Side-chain replacements in a nanobody designed against RimO

The starting design is a 123-residue nanobody that sits against a helical surface of its target, mostly through its CDR3 loop. The target is the N-terminal MTTase domain of RimO, the ribosomal protein uS12 methylthiotransferase, from Cytophaga hutchinsonii.

Target sequence: TKVNIVTLGCSKNLVDSENLLTQLRGNGIEAEHESKNDNSNVVVINTCGFIDNAKQESIDTILRYIDAKENGLIDKIYVSGCLSQRYKDDMEREMPQVDAFFGSNELPAILKKFRA

Starting nanobody: EVQLVESGGGVVQPGGSLRLSCAASGFTFSTPAMYWYRQAAGIERELIASIERTGSTDYVDSVKGRFTISRDNSENTMYLQMNSLRAEDTGLYYCASSIIHLKEPSLEDMLYWGQGTLVTVSS

Predicted structure:
């Protein structure tokens, strides 16, 4: 399992993503943030719900990874952050290919997905 | 830049039909969920129909069976077929979009609006 963390939006999301990265690595999970050579099989997309351009970019990014999963390029998609928190039920309905949605303050729940 | 442009409004007799179009441009990956609203004089805009990115539709009770929303993703265009028109259907018709389909959208959830096309139903 190799995890790539993709961060959209503001500096708060960057801090949250770096915290997640540190915790994944501290638990022995291979992980990168914004990988240039993306051979990961799991993606965590940290979405932004504050800036209109970042909201649309967040949706476009999720759709791009859904396409990658449907073509067998990745195994799991997790989505977190403010946009996910605000629109969780609607996103679950429209994007069933996403394996789980998490809110902004749900790092422990994300980490639980990686524990054997 | 995202733009939504409505067309197809006009004057029609009661019982008649009109087909409205909403041409969308400027979306990077895919055209998102889209909505038709209408506004009669002195009343706030009201949602009348919605269509998901994938084509699933929803309608308010007052237009069910008379109006059909559809989309042509190859032309980035949404349509509203309006049949059996009544005088109370008179108003300014707007298309709008949100980032994701919302079952109970508020006006503040819409990122983009068109300028509107006028429909007048009169004898």
């Amino acid at each position: 399992t190799k995890v790539n963390i993709v961060t959209l939006g503001c500096s708060k999301n960057l801090v949250d993503s770096e915290n997640l990265l540190t915790q994944l690595r501290g638990n022995g999970i291979e992980a990168e943030h914004e990988s240039k050579n993306d051979n990961s099989n799991v993606v965590v997309i940290n979405t932004c719900g504050f800036i209109d351009n970042a909201k649309q970019e967040s949706i476009d990014t999720i759709l791009r990874y859904i396409d990658a999963k449907e073509n067998g390029l990745i195994d799991k998609i997790y989505v977190s952050g403010c946009l996910s928190q605000r629109y969780k039920d609607d996103m679950e309905r429209e994007m069933p290919q996403v394996d789980a949605f998490f809110g902004s303050n749900e790092l422990p729940a994300i980490l639980k997905k990686f524990r054997a | 830049e995202v733009q939504l442009v409505e067309s197809g409004g006009g004057v029609v007799q009661p019982g008649g039909s009109l087909r409205l179009s909403c041409a969308a441009s400027g979306f990077t990956f895919s055209t998102p969920a889209m909505y038709w609203y209408r506004q009669a004089a002195g009343i706030e805009r009201e949602l009348i129909a919605s269509i998901e990115r994938t084509g699933s539709t929803d309608y308010v009770d007052s237009v069910k069976g008379r109006f059909t929303i559809s989309r042509d993703n190859s032309e980035n265009t949404m349509y509203l077929q309006m049949n059996s028109l009544r005088a109370e259907d008179t108003g300014l018709y707007y298309c709008a979009s949100s980032i994701i389909h919302l079952k109970e959208p508020s006006l503040e959830d819409m990122l983009y609006w068109g300028q509107g096309t006028l429909v007048t139903v009169s004898s």

Numbering runs sequentially along each chain and follows no antibody scheme. In CDR3, Ile99, Ile100 and Leu102 gather around the target's Tyr87, while Asp109 pairs with target Arg86. Phe29 in CDR1 rests on target Asp60, Leu63 and Arg64, and Arg53 in CDR2 pairs with target Glu94.

All structures and binding effects here are computed predictions, not experimental measurements. Each round makes one replacement in the incumbent, the best design so far.

Round 1. Asp109 in CDR3 forms a salt bridge with target Arg86 and a hydrogen bond with Tyr87. What does Asp109→Gln do?

Result: It is predicted to destabilize the complex severely. The variant has no reliable pose to inspect, but a neutral amide would be expected to lose the charge pairing with Arg86.

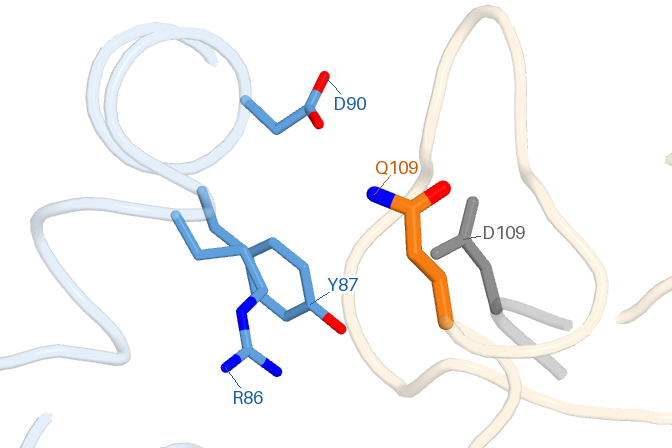
Asp109→Gln, with the old side chain in gray, the new one in orange, and target Arg86, Tyr87 and Asp90 in blue. Throughout, dashed lines are the polar contacts of just the one model drawn; the text follows the consensus of the predictions, so the two can differ.

Round 2. His101 in CDR3 makes backbone hydrogen bonds with target Arg93 and Glu94. How does His101→Asn fare?

Result: The replacement is predicted to be harmless but no real gain, so the incumbent stays. Asn101 keeps the backbone bond to Glu94 and leans against that residue. New hydrogen bonds elsewhere may offset the one lost to Arg93.

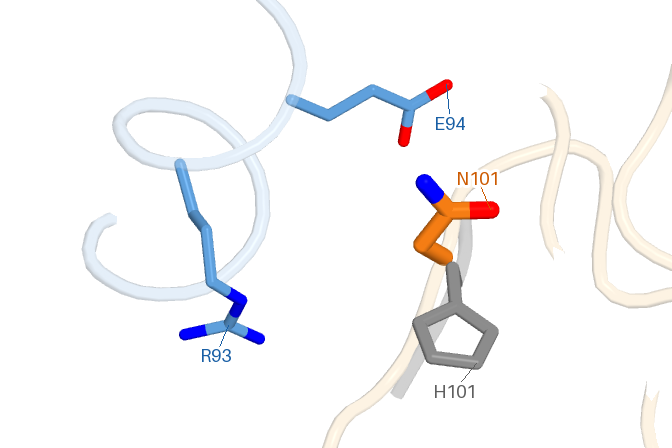
His101→Asn beside target Arg93 and Glu94.

Round 3. What if Asp109→Leu puts a hydrocarbon in place of the carboxylate that meets target Arg86 and Tyr87?

Result: This is predicted to be harmful. The variant's placement is uncertain, though leucine's side chain can supply neither a salt bridge nor a hydrogen bond. Together with glutamine, it suggests that the negative charge matters here.

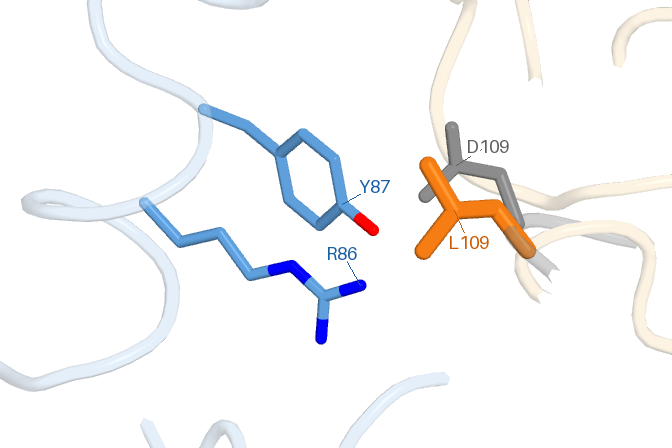
Asp109→Leu laid onto the earlier design's pose, with target Arg86 and Tyr87.

Round 4. Leu102 in CDR3 lies against target Tyr87 and Asp90. What follows from Leu102→His?

Result: Histidine is predicted to destabilize the complex. No dependable pose emerges, so it is only an inference that the polar ring suits Tyr87 less well than leucine does.

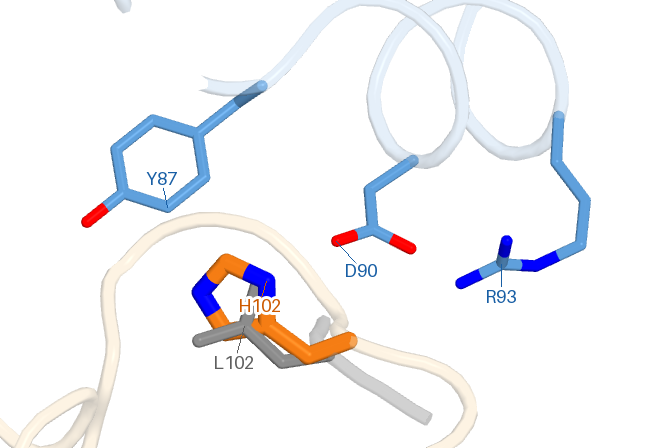
Leu102→His with target Tyr87, Asp90 and Arg93.

Round 5. Pro32 in CDR1 has no consistent contact with the target. What happens with Pro32→Arg?

Result: It is predicted to stabilize the complex greatly, and the variant becomes the incumbent. Arg32 forms a salt bridge with target Asp60 and lies along Gln56, hydrogen bonding to it. The binder's Thr31 also engages target Asp60 and Leu63. A long, positive side chain seems to reach polar partners that proline cannot.

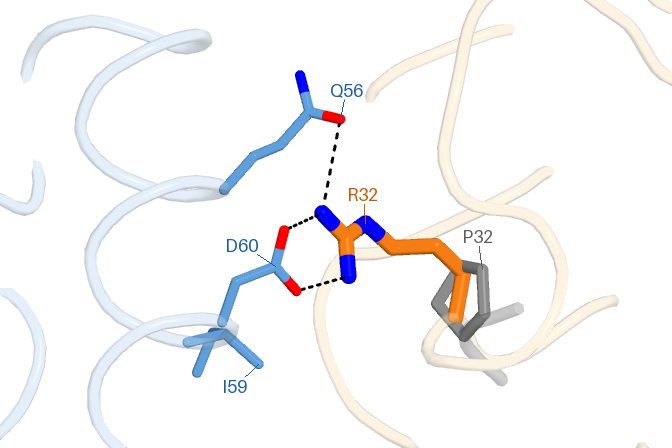
Pro32→Arg with target Gln56, Ile59 and Asp60.

Round 6. Ile99 in CDR3 nestles among target Lys55, Gln56, Ile59, Leu83 and Tyr87. How does the site take Ile99→Asp?

Result: Aspartate is predicted to be very harmful. It touches only Gln56 and Ile59, and the binder's Arg32 loses its hold on Gln56. The likely cost is placing a short, charged group in a largely hydrophobic patch.

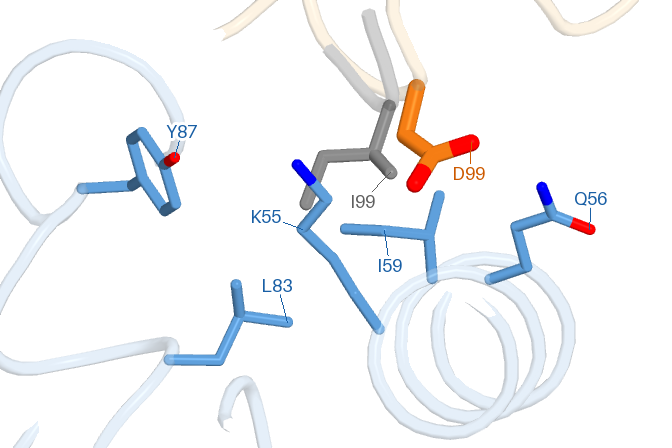
Ile99→Asp among target Lys55, Gln56, Ile59, Leu83 and Tyr87.

Round 7. The binder's Arg32 hydrogen bonds to target Gln56 and pairs with Asp60. What is the effect of Arg32→Tyr?

Result: Strong destabilization is predicted. Tyr32 preserves the contacts with Gln56 but cannot form the salt bridge, and neighboring Thr31 also lets go of Asp60. That points to charge as much of arginine's value.

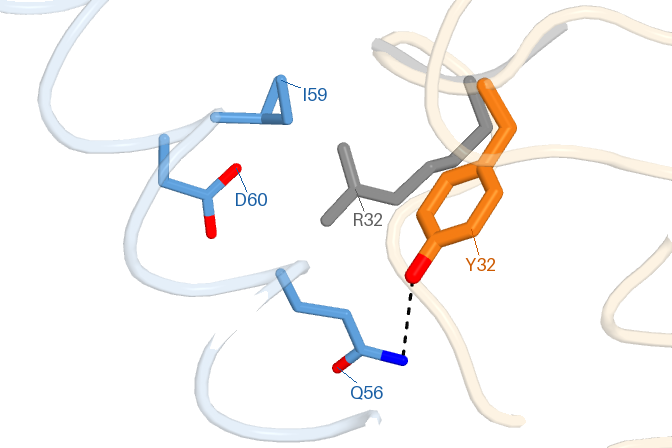
Arg32→Tyr with target Gln56, Ile59 and Asp60.

Round 8. Ile100 in CDR3 sits against target Ile59, Tyr87, Asp90 and Met91. What does Ile100→Glu do there?

Result: It is predicted to be very harmful, and the variant cannot be placed with confidence. A carboxylate would probably fit poorly among nonpolar side chains and be repelled by target Asp90 and Glu94.

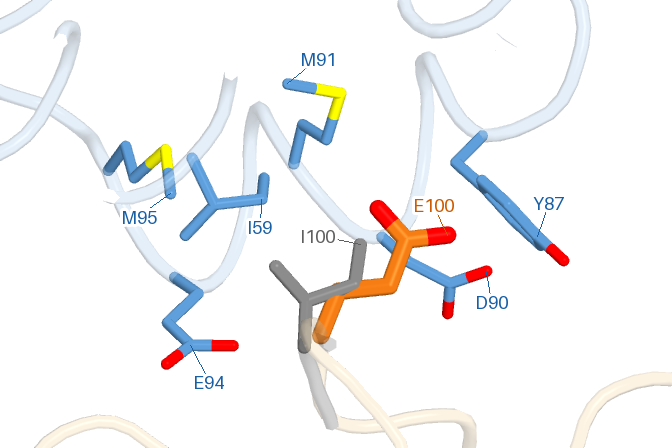
Ile100→Glu laid onto the earlier design's pose, with target Ile59, Tyr87, Asp90, Met91, Glu94 and Met95.

Round 9. The binder's His101 now has a side-chain hydrogen bond to target Arg93, besides its backbone bonds with Arg93 and Glu94. What about His101→Ala?

Result: Alanine is predicted to destabilize the complex. The backbone bonds survive, but the side-chain bond goes. Since asparagine is tolerated in the starting design, this position may favor a polar side chain long enough to touch the target.

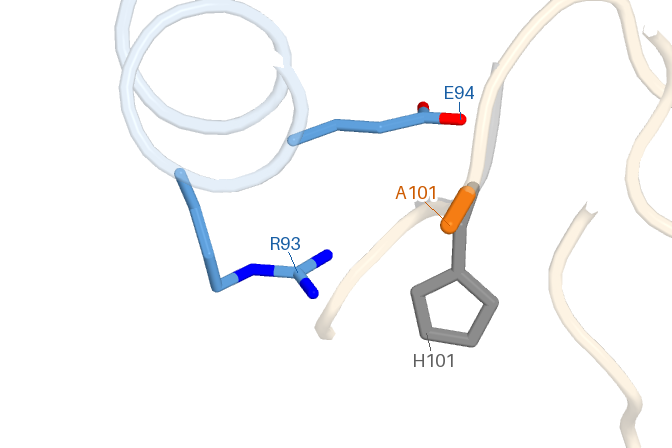
His101→Ala beside target Arg93 and Glu94.

Round 10. How does Ile99→Phe fare where the binder's isoleucine meets target Lys55, Gln56, Ile59, Leu83 and Tyr87?

Result: Predicted stability is about unchanged, and the incumbent keeps isoleucine. Phe99 covers the same patch apart from Gln56, suggesting that hydrophobic bulk matters more than exact shape.

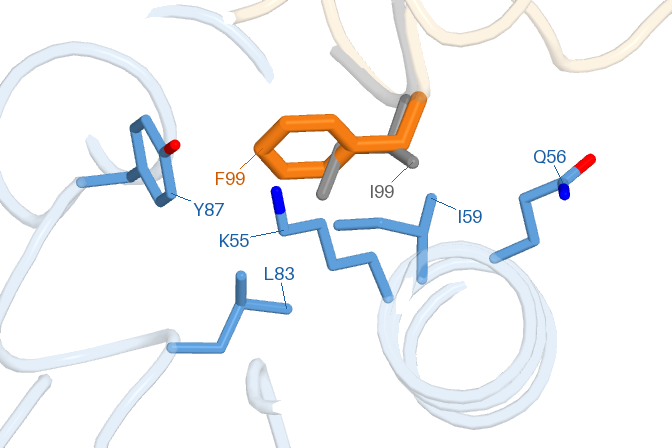
Ile99→Phe among target Lys55, Gln56, Ile59, Leu83 and Tyr87.

Round 11. Leu111 in CDR3 rests on target Asp52 and Gln56. What comes of Leu111→Asp?

Result: The replacement is predicted to be helpful and joins Arg32 in the incumbent. Asp111 forms a salt bridge with target Lys55, although it lies near the similarly charged Asp52. The binder's Arg32 switches from target Asp60 to Asp52, which may ease that repulsion, while Thr28 and Thr31 in CDR1 pick up target Gln56.

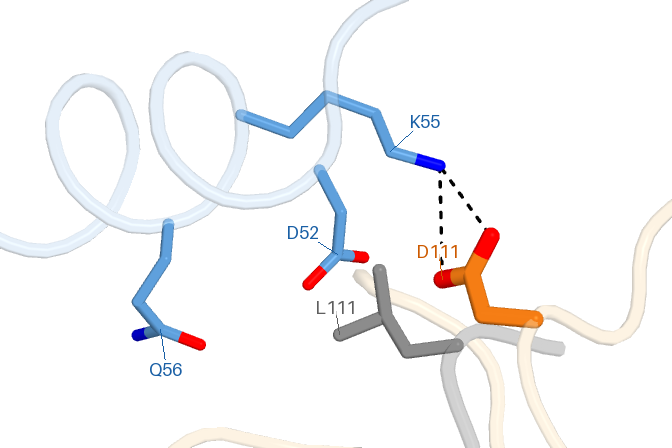
Leu111→Asp with target Asp52, Lys55 and Gln56.

Round 12. The binder's own residue 52, a glutamate in CDR2, currently has a salt bridge with target Arg93. What does Glu52→Ser do?

Result: Serine is predicted to stabilize the complex and is carried forward. It only grazes target Glu94, and the bridge to Arg93 disappears, as does the one from binder Arg53 to Glu94. Meanwhile, binder Asp109 regains its hydrogen bond to target Tyr87. The contacts do not clearly explain the gain, though removing bulk and negative charge near Glu94 may help.

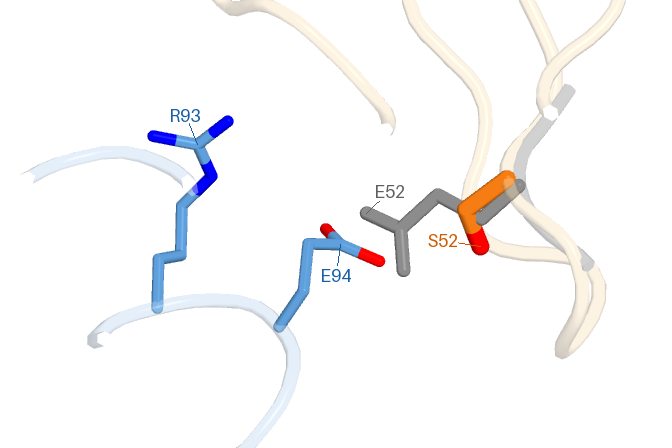
Glu52→Ser beside target Arg93 and Glu94.

Round 13. The binder's Asp111 pairs with target Lys55, close to target Asp52. How does Asp111→Tyr compare?

Result: It is predicted to be very harmful. Tyr111 merely brushes target Gln56, while binder Arg32 returns to target Asp60 and CDR1 loses its hydrogen bonds to Gln56. Aspartate appears to support the CDR1 arrangement as well as its own salt bridge.

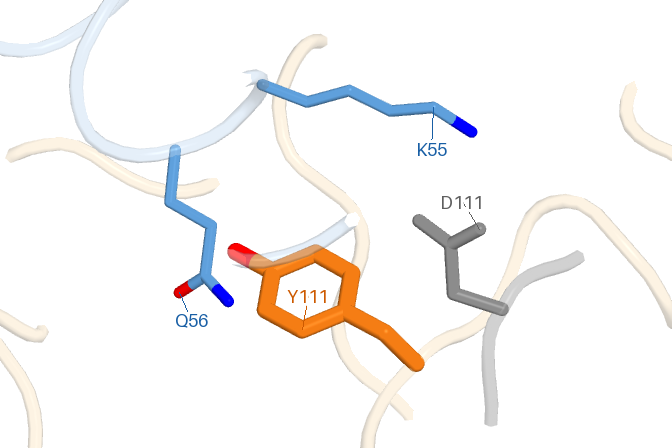
Asp111→Tyr with target Lys55 and Gln56.

Round 14. Arg53 in CDR2 now leans on target Leu63. What happens with Arg53→Val?

Result: A large loss of stability is predicted. Val53 makes no lasting contact, and the binder's Thr31 also comes away from Leu63. Because Arg53 has no salt bridge in the incumbent, its reach may be what counts.

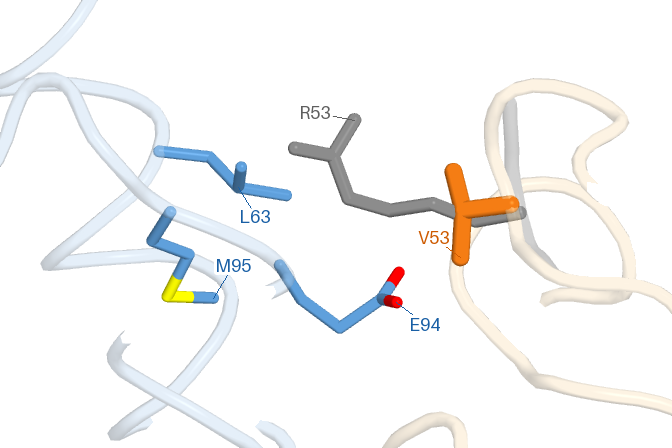
Arg53→Val with target Leu63, Glu94 and Met95.

Round 15. The incumbent's Ile99 touches target Lys55, Gln56, Ile59 and Tyr87. What is the effect of Ile99→Ala?

Result: This is predicted to destabilize the complex. Ala99 scarcely reaches Gln56 and Ile59 and misses the others. Read alongside aspartate and phenylalanine, it implies that the patch prefers a sizeable nonpolar group.

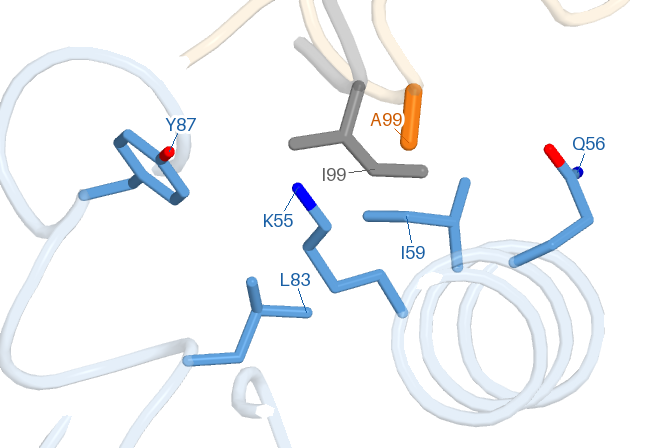
Ile99→Ala among target Lys55, Gln56, Ile59, Leu83 and Tyr87.

Round 16. Tyr112 in CDR3 hydrogen bonds to target Asp52. How does Tyr112→Val fare?

Result: Valine is predicted to be harmful. It has no regular contact with the target, presumably because it lacks both the length and the hydroxyl to engage Asp52.

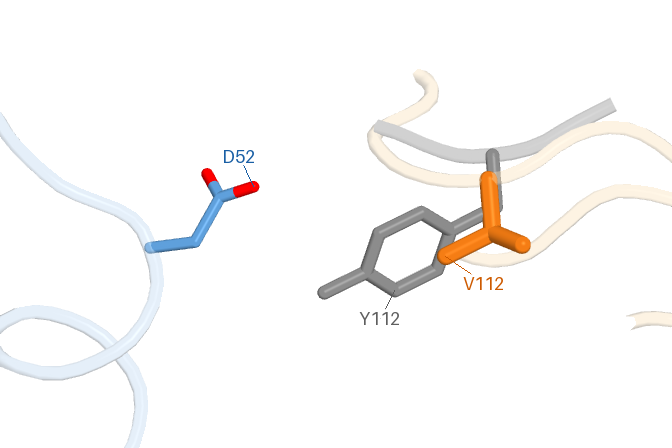
Tyr112→Val beside target Asp52.

Round 17. The binder's Ser52 makes glancing contact with target Glu94. What follows from Ser52→Tyr?

Result: It is predicted to destabilize the complex strongly. Tyr52 finds no stable partner. Although binder Arg53 pairs with Glu94 again, Ile100 and His101 in CDR3 stop resting on that residue, and Asp109 loses its bond to target Tyr87. The large ring may be disturbing how CDR3 sits.

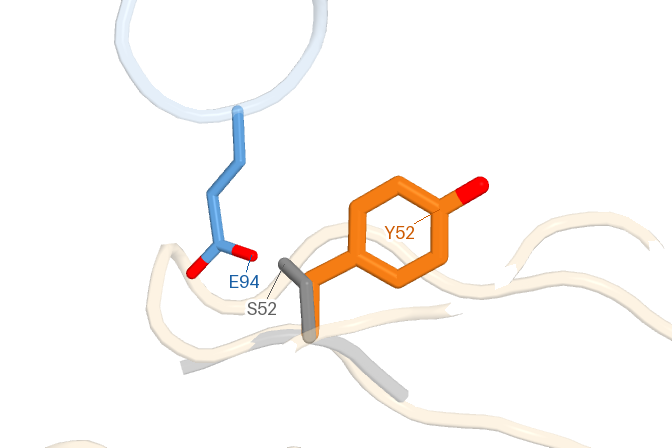
Ser52→Tyr with target Glu94.

Round 18. Thr31 in CDR1 hydrogen bonds to target Gln56 and touches Leu63. What does Thr31→Val do?

Result: The replacement is predicted to be harmful. Val31 keeps the Leu63 contact but loses the hydrogen bond, and binder Thr28 slips off Gln56. Valine and threonine are close in shape, so the hydroxyl is the likely difference.

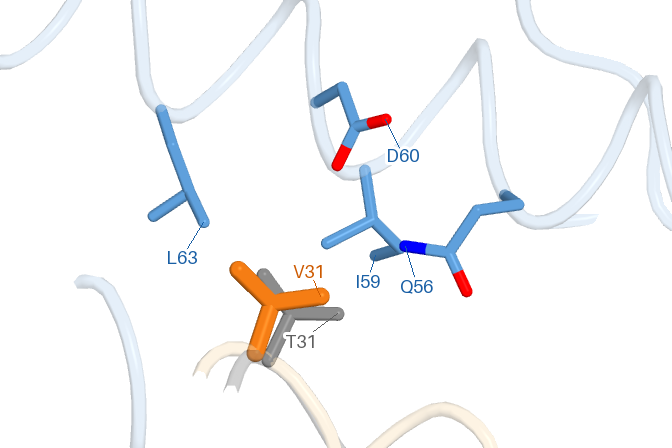
Thr31→Val with target Gln56, Ile59, Asp60 and Leu63.

The best design overall is the incumbent from round 12, carrying Pro32→Arg/Glu52→Ser/Leu111→Asp. Its interface is modelled with confidence, and its complex is predicted to be far more stable than that of the starting design.

Final nanobody: EVQLVESGGGVVQPGGSLRLSCAASGFTFSTRAMYWYRQAAGIERELIASISRTGSTDYVDSVKGRFTISRDNSENTMYLQMNSLRAEDTGLYYCASSIIHLKEPSLEDMDYWGQGTLVTVSS

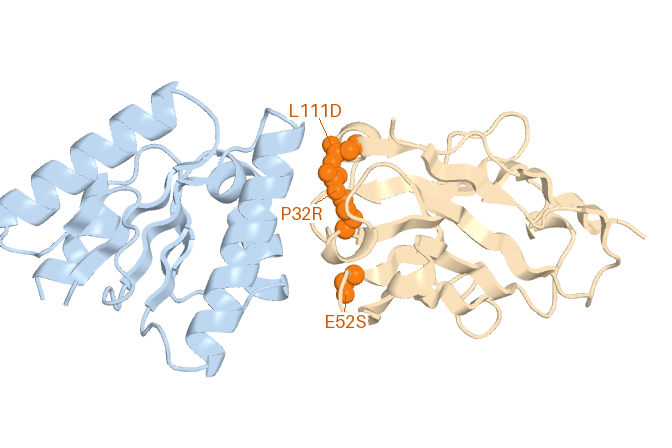
The whole final complex, with the target in pale blue, the binder in pale orange and the side chains that differ from the start as orange spheres.

Against this target, the predictions favor a hydrophobic center in CDR3. Binder positions 99, 100 and 102 cover the surface around target Ile59, Tyr87 and Met91. Position 99 accepts isoleucine or phenylalanine, while isoleucine at 100 and leucine at 102 each outrank the polar alternative tried.

Around that center, they favor matched charges and hydrogen bonds: binder Asp109 with target Arg86, binder Asp111 with target Lys55, and binder Arg32 within reach of target Asp52 or Asp60. The binder also does best with hydroxyl groups at 31 and 112, histidine or asparagine at 101, a long arginine at 53 and a small serine at 52.

The changes to avoid in the binder, by the same predictions, are acids at 99 or 100, neutral side chains at 32, 109 or 111, a bulky ring at 52, and shortening 53, 99, 101 or 112 until the side chain no longer reaches its partner.